Editing a minibinder against the protease Prp

The surface that the binder covered on Prp, a ribosomal processing cysteine protease from Bacillota, was mostly helical, with a patch of strand and loop at one edge. The 80-residue binder met it with an N-terminal loop and its first three helices. All structures and binding effects described here were computed, not measured.

Target sequence: MIKVQIKRNNKYITQIKIKGHAQFGEYGKDLVCAGVSAVATGICNTLAKKGFLEEKKCAIILKNGNIMIDVYENDEVMQVILETLVISLESFTEDYHQYIKITYEEE

Starting binder: SPFSFFGFDFPGLLDGASDEEVRELARPMARFLVRNLRSDEQKQRIIEILRESFEEAGADDFARRFIDELERLMRELRAQ

A model of the two together, with the target as the first chain:
């Protein structure tokens, strides 16, 4: 199961964690896992390309099966990019809730 | 890949996806955007970020196919 934790301060995303549970070979699971990996990787690369890591507005930490995005300074464009990741993950839960679960935390 | 989140070659898997597999990934997104977002401008901004993100993930062929199918499915849902 993929576990996602989203932290917000009011409307403002402050952290996204994505934790994978590697169980490849189940029906439909490889495709959902590929989709999640692609959108998460692409969003992380986009944040870097737009300079948000270099400007120290956010940080990305990658560990085996874990992605953590921490926000240090708000930026309107960065928040739309982060919200796109959240919307993508939320959309997967509607049809693939057996493979992905999202929890929310207010700070 | 430095972003091998689940330990497999997802760009290759995605670029090799059948039309049905692309549709199955796009369908929940199409439904979500139509049902939960009211602004066409907001939907278009999200779609462009998705296209760019898939391209930045190395899945350029998938990005084109996914966005085409996403937009087709959104049109179908609005016509209901």
């Amino acid at each position: 199961m993929i576990k996602v934790q989203i932290k917000r301060n009011n409307k403002y995303i402050t952290q996204i964690k994505i934790k994978g549970h590697a169980q490849f070979g189940e029906y439909g699971k490889d495709l959902v896992c590929a989709g999640v990996s692609a959108v998460a990787t692409g969003i992380c690369n986009t944040l870097a390309k737009k300079g948000f890591l270099e400007e120290k507005k956010c940080a990305i930490i990658l560990k085996n099966g874990n992605i953590m995005i921490d926000v240090y300074e708000n930026d309107e464009v960065m928040q739309v990019i982060l919200e796109t990741l959240v919307i993508s993950l939320e959309s997967f839960t509607e049809d693939y809730h057996q493979y992905i679960k999202i929890t929310y935390e207010e700070e | 890949s430095p972003f091998s989140f689940f330990g497999f070659d997802f760009p290759g898997l995605l670029d090799g996806a059948s039309d049905e597999e692309v549709r199955e990934l796009a369908r929940p997104m199409a439904r979500f955007l139509v049902r939960n977002l009211r602004s066409d401008e907001q939907k278009q901004r999200i779609i462009e970020i998705l296209r760019e993100s898939f391209e930045e993930a190395g899945a350029d062929d998938f990005a084109r196919r996914f966005i085409d199918e996403l937009e087709r499915l959104m049109r179908e849902l609005r016509a209901q």

Each mutant was made from, and compared with, the reference, meaning the best design up to that point.

Once L14→A and R45→E were considered, binding was expected to fall sharply. No reliable pose emerged. L14 in helix 1 had touched target A34, and R45 in helix 3 had lain against target V80. Shortening the first or reversing the charge of the second could have been responsible.

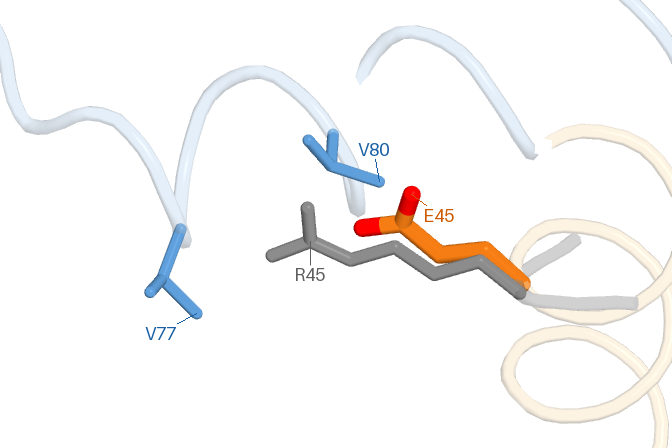
R45→E overlaid on the reference pose near target V77 and V80, with the old side chain gray, the new one orange and target residues blue. Here and below, any dashes link polar atoms that lie close in one sampled model; the discussion ignores those that don't recur across predictions.

Introduced together, P11→G and L50→F gave a much lower predicted affinity. Position 11 made no lasting contact either way. In helix 3, F50 met target S88 where leucine had met T84. The pose shifted, and binder F6 and F10 lost contacts, perhaps because the ring was too bulky or glycine loosened helix 1.

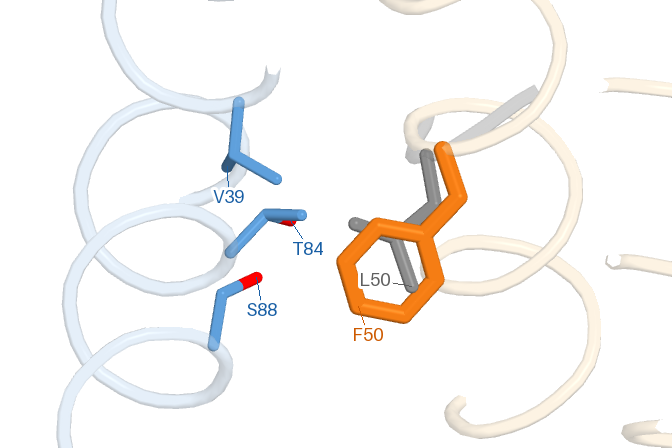
L50→F with target V39, T84 and S88.

Next came G7→P with A57→K, a mutant predicted to bind far more weakly than the reference. It could not be placed with confidence. A57 had sat against target A38, probably leaving little room for lysine. Loop residue G7 had no stable contact, but proline may have restricted the backbone between binder F6 and F8.

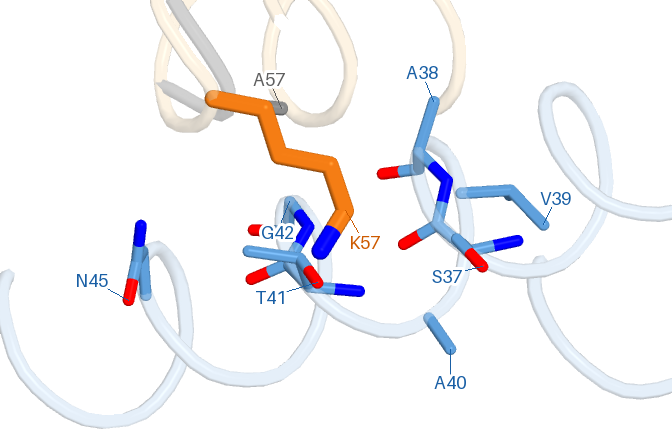
A57→K overlaid on the reference pose beside target A38, T41 and G42.

With F5→I and L14→V, the modelled complex weakened greatly. Loop residue F5 had reached target I18, G20, G65, N66 and I67, whereas isoleucine met C44, L62 and I67. V14 only grazed target A34, and binder F6 and F10 lost contacts, suggesting that helix 1 and the loop sat less snugly.

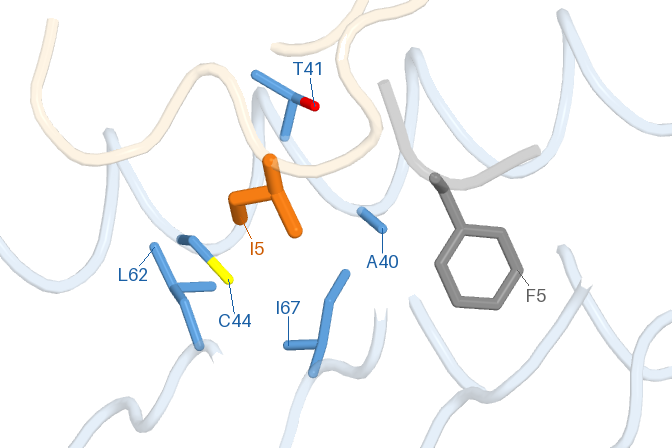
F5→I near target C44, L62 and I67, with the old binder overlaid on the new pose.

If F3→Y and F8→Y were made, binding would probably be severely compromised. In the loop, Y8 kept target F24 and C33 and hydrogen-bonded to D30, but left A34. Y3 newly touched target T41 while binder F10 lost it. The added hydrogen bond apparently did not repay the rearranged packing.

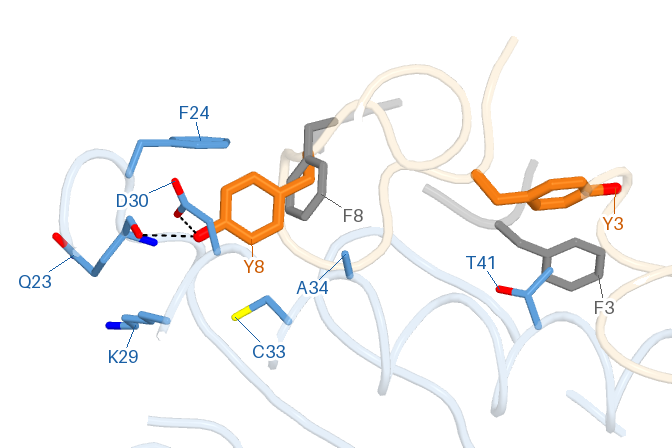
F8→Y and F3→Y with target F24, D30, C33, A34 and T41.

When E52→T and S53→D were applied in helix 3, predicted binding dropped steeply. Position 52 still only brushed target T46. D53 stayed against target G42 and I43 and hydrogen-bonded to T46, but binder F6 and F10 again lost contacts. Burying a carboxylate against this helix was plausibly costly.

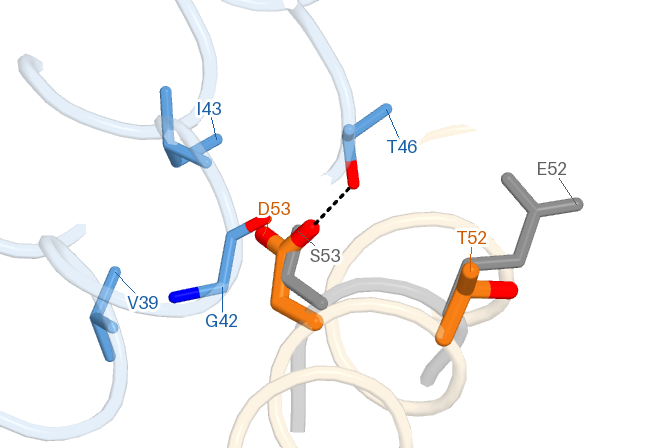
S53→D and E52→T with target G42, I43 and T46.

Once P28→V and E52→K were included, binding was expected to decrease. In helix 2, valine kept target D95 but traded S91 for F92 and Y96. K52 found no lasting partner, and binder E56 lost its backbone hydrogen bond to target N45. The new lysine may also have been repelled by target K49.

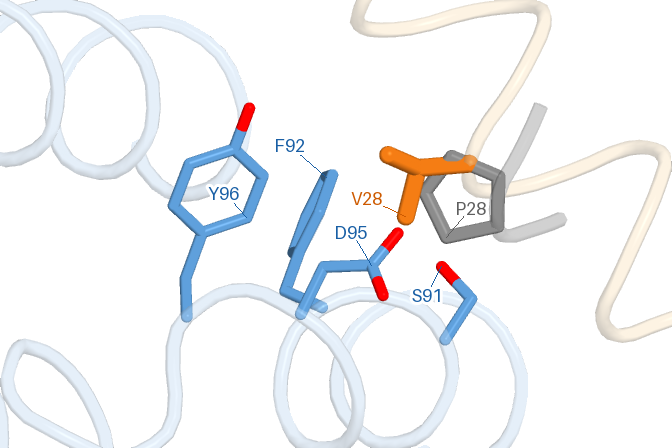
P28→V with target S91, F92, D95 and Y96.

Introduced into the binder, L14→N and L25→V gave a greatly reduced computed affinity. The pose was uncertain. L14 had covered target A34, while L25 in helix 2 had bridged target L31 and F92. Polar asparagine and shorter valine both seemed poor substitutes on this nonpolar surface.

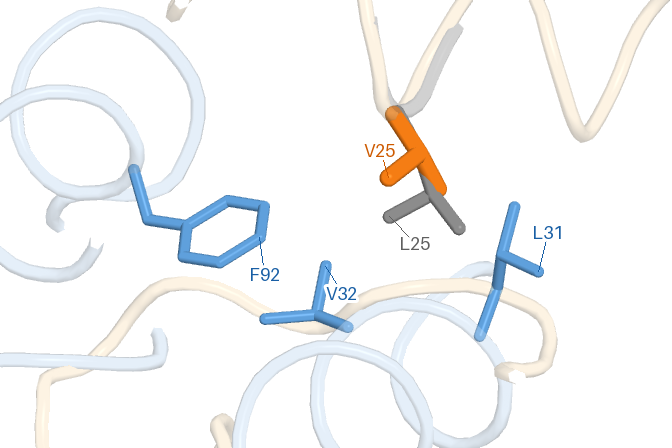
L25→V overlaid on the reference pose near target L31, V32 and F92.

The mutant carrying F54→I and E56→D in helix 3 was predicted to bind more weakly. D56 preserved both the backbone hydrogen bond to target N45 and the salt bridge to K49. I54, however, no longer reached target A38 and V39. Despite contacts gained elsewhere, losing the ring seemed the likelier cause.

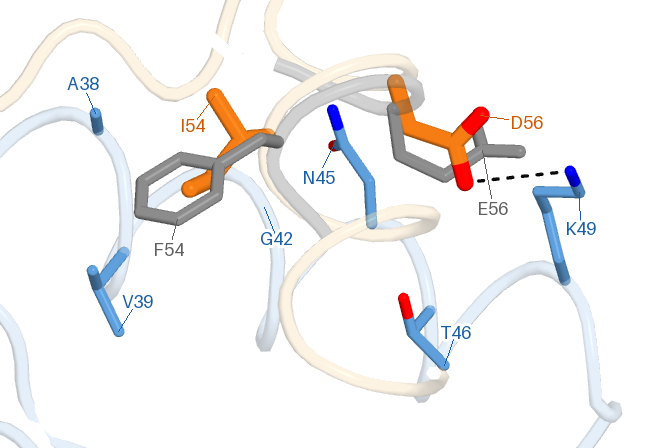
E56→D and F54→I with target A38, V39, N45 and K49.

With L14→A and S53→D, the complex was predicted to weaken drastically. No dependable pose was found to replace the old contacts with target A34, G42 and I43. Both edits had appeared in earlier poor mutants, but neither had been tested alone.

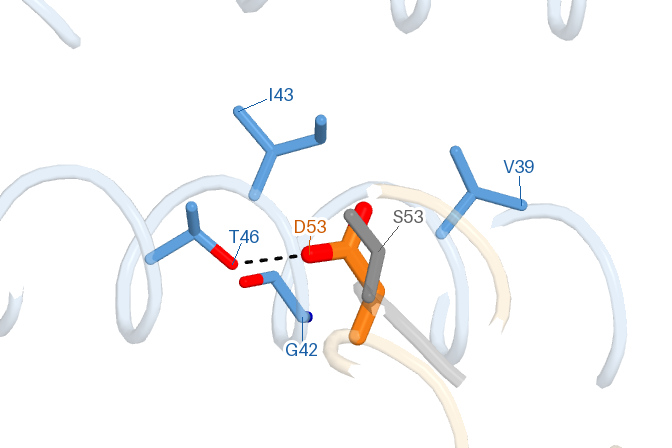
S53→D with target V39, G42, I43 and T46.

If F10→Y and L25→V were made, binding would probably suffer badly. The binder's placement was again unresolved. F10 in helix 1 had lain across target A34, S37, A38 and T41. A hydroxyl might have crowded that patch, or valine might have fallen short of target L31 and F92.

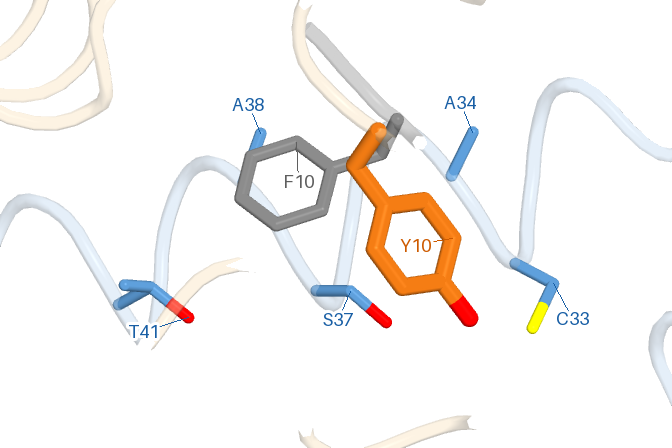
F10→Y with target A34, S37, A38 and T41.

When E24→A and E56→Q were applied, the modelled interaction strengthened, and this mutant became the reference. In helix 2, A24 kept the hydrogen bond to target Y96, which needed only backbone. Q56 gave up the salt bridge to target K49 but rested against N45, keeping its backbone bond there. Binder E21 gained target Y27, and A57 gained T41. Shedding charges may have made these edges cheaper to bury.

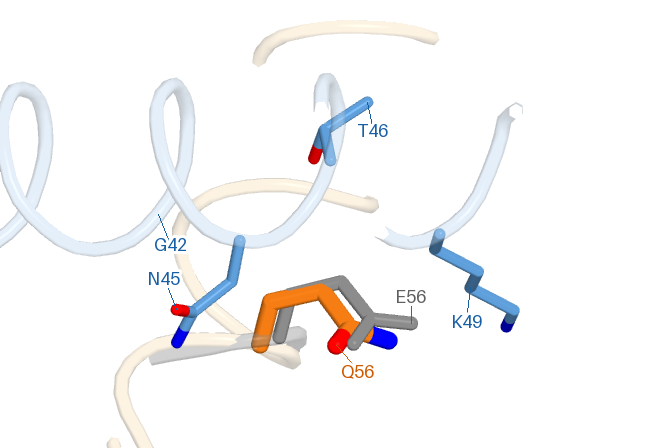
E56→Q with target G42, N45, T46 and K49.

Once F5→L and M29→V were added, binding was expected to increase, and both were carried forward. L5 held none of phenylalanine's target contacts, and V29 in helix 2 kept target S91 but lost S88. Meanwhile, binder F3 reached target L62, and L25 reached G35. The edited residues' own contacts did not explain the gain.

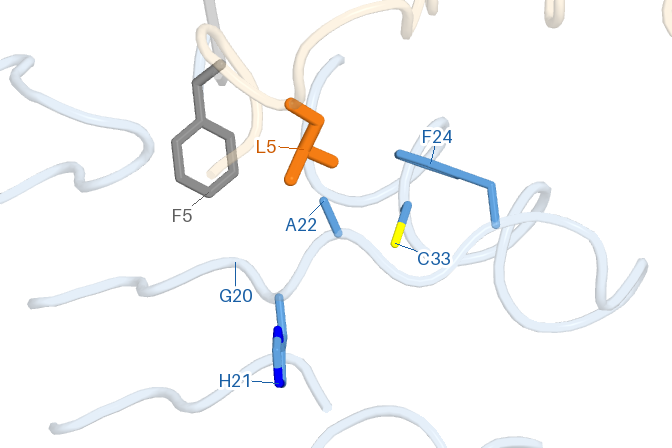
F5→L near target G20, F24 and C33, with the old binder overlaid on the new pose.

Introduced next, S1→T and L25→F gave a far lower predicted affinity. The terminal residue stayed free of stable contacts. F25 met the same target L31, G35 and F92 as leucine, but binder V29 lost target S91. The larger ring may have propped helix 2 away.

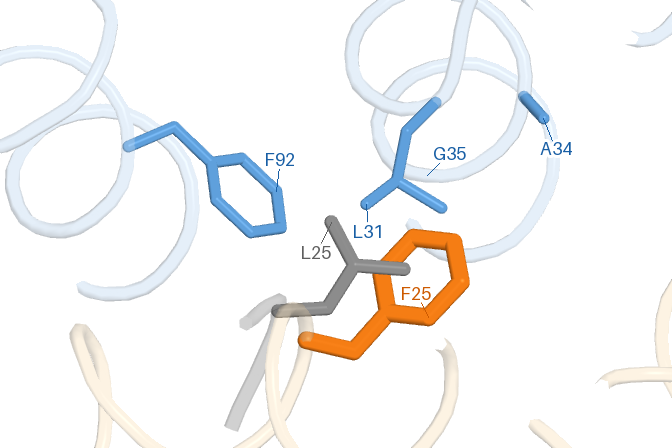
L25→F with target L31, G35 and F92.

Set against the reference, the mutant with S4→F and S53→A was predicted to bind more tightly, and it took over that role. Loop position 4 only skimmed target G65 before and after. A53 stayed against target G42 and I43 without the hydrogen bond that serine had by then formed to T46. Binder Q56 gained target G42, while F3 lost L62. A small, helix-favoring methyl group plausibly suited this close approach.

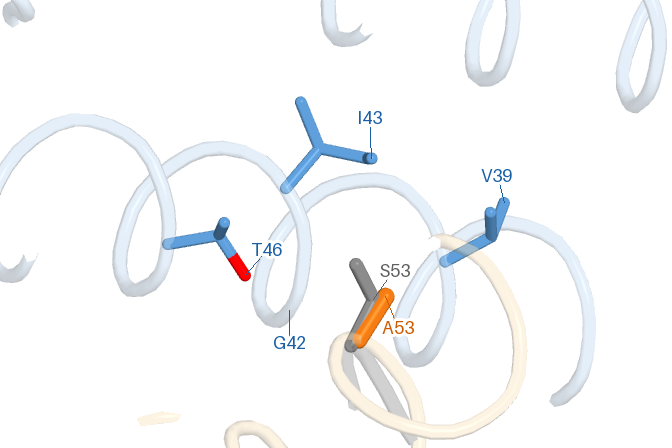
S53→A with target G42, I43 and T46.

With L13→P and A24→R, the modelled complex weakened. P13 settled against target A34, which leucine had only grazed. R24 added target L31 while keeping the backbone bond to Y96, and binder R45 gained a salt bridge to target E76. These gains did not explain the decline, though proline may have strained helix 1.

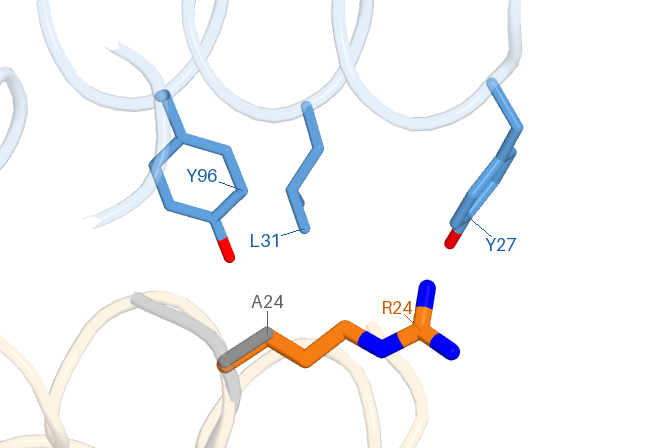
A24→R with target Y27, L31 and Y96.

If F10→Y and R72→E were made, binding would probably be about unchanged, so the reference stayed. Y10 kept target A34, S37 and A38 but lost T41, and binder Q56 lost its packing with target N45. Position 72 in helix 4 had no lasting contact either way. Tyrosine's tolerance here cast suspicion on L25→V in their earlier pairing, although the background had since changed.

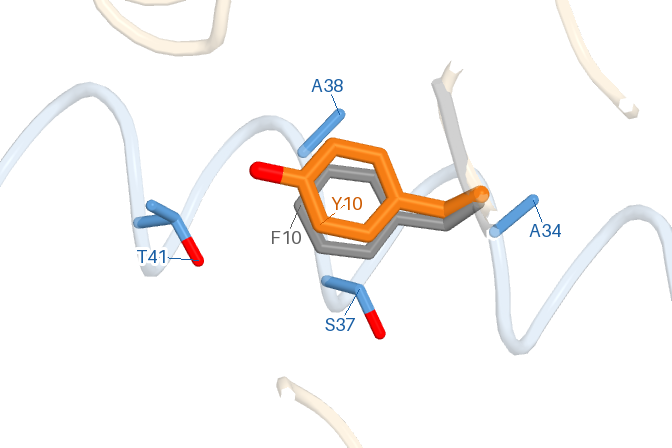
F10→Y with target A34, S37, A38 and T41.

The best design overall carried S4→F, F5→L, E24→A, M29→V, S53→A and E56→Q. It had a confidently modelled interface and was predicted to bind far better than the start.

Final binder: SPFFLFGFDFPGLLDGASDEEVRALARPVARFLVRNLRSDEQKQRIIEILREAFEQAGADDFARRFIDELERLMRELRAQ

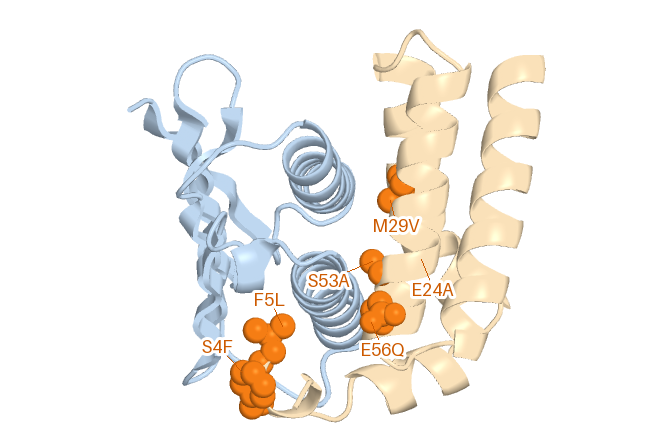
The final complex, with the target pale blue, the binder pale orange and side chains that differ from the start as orange spheres.

The predictions favor nonpolar cover along the target helix around A34 and A38, supplied by binder F6, F8, an aromatic ring at 10, L14, F54 and a small A57. They also favor L25 against target L31 and F92, alanine at 53 against target G42 and I43, and neutral residues at 24 and 56, whose backbones hydrogen-bond to the target. Binder P28, V29, F32, I46, I49 and L50 cover the target helix from V80 to D95, with R31 and R35 pairing with its acidic end, and binder E52 pairs with target K49.

Because edits came in pairs, the cautions remain inferences. The predictions argue against shortening L14, resizing L25, enlarging L50, removing the ring at 54, placing charge at 53 or 57, and introducing proline at 7 or 13. Close fit appears to matter more on this target than an extra hydrogen bond or salt bridge.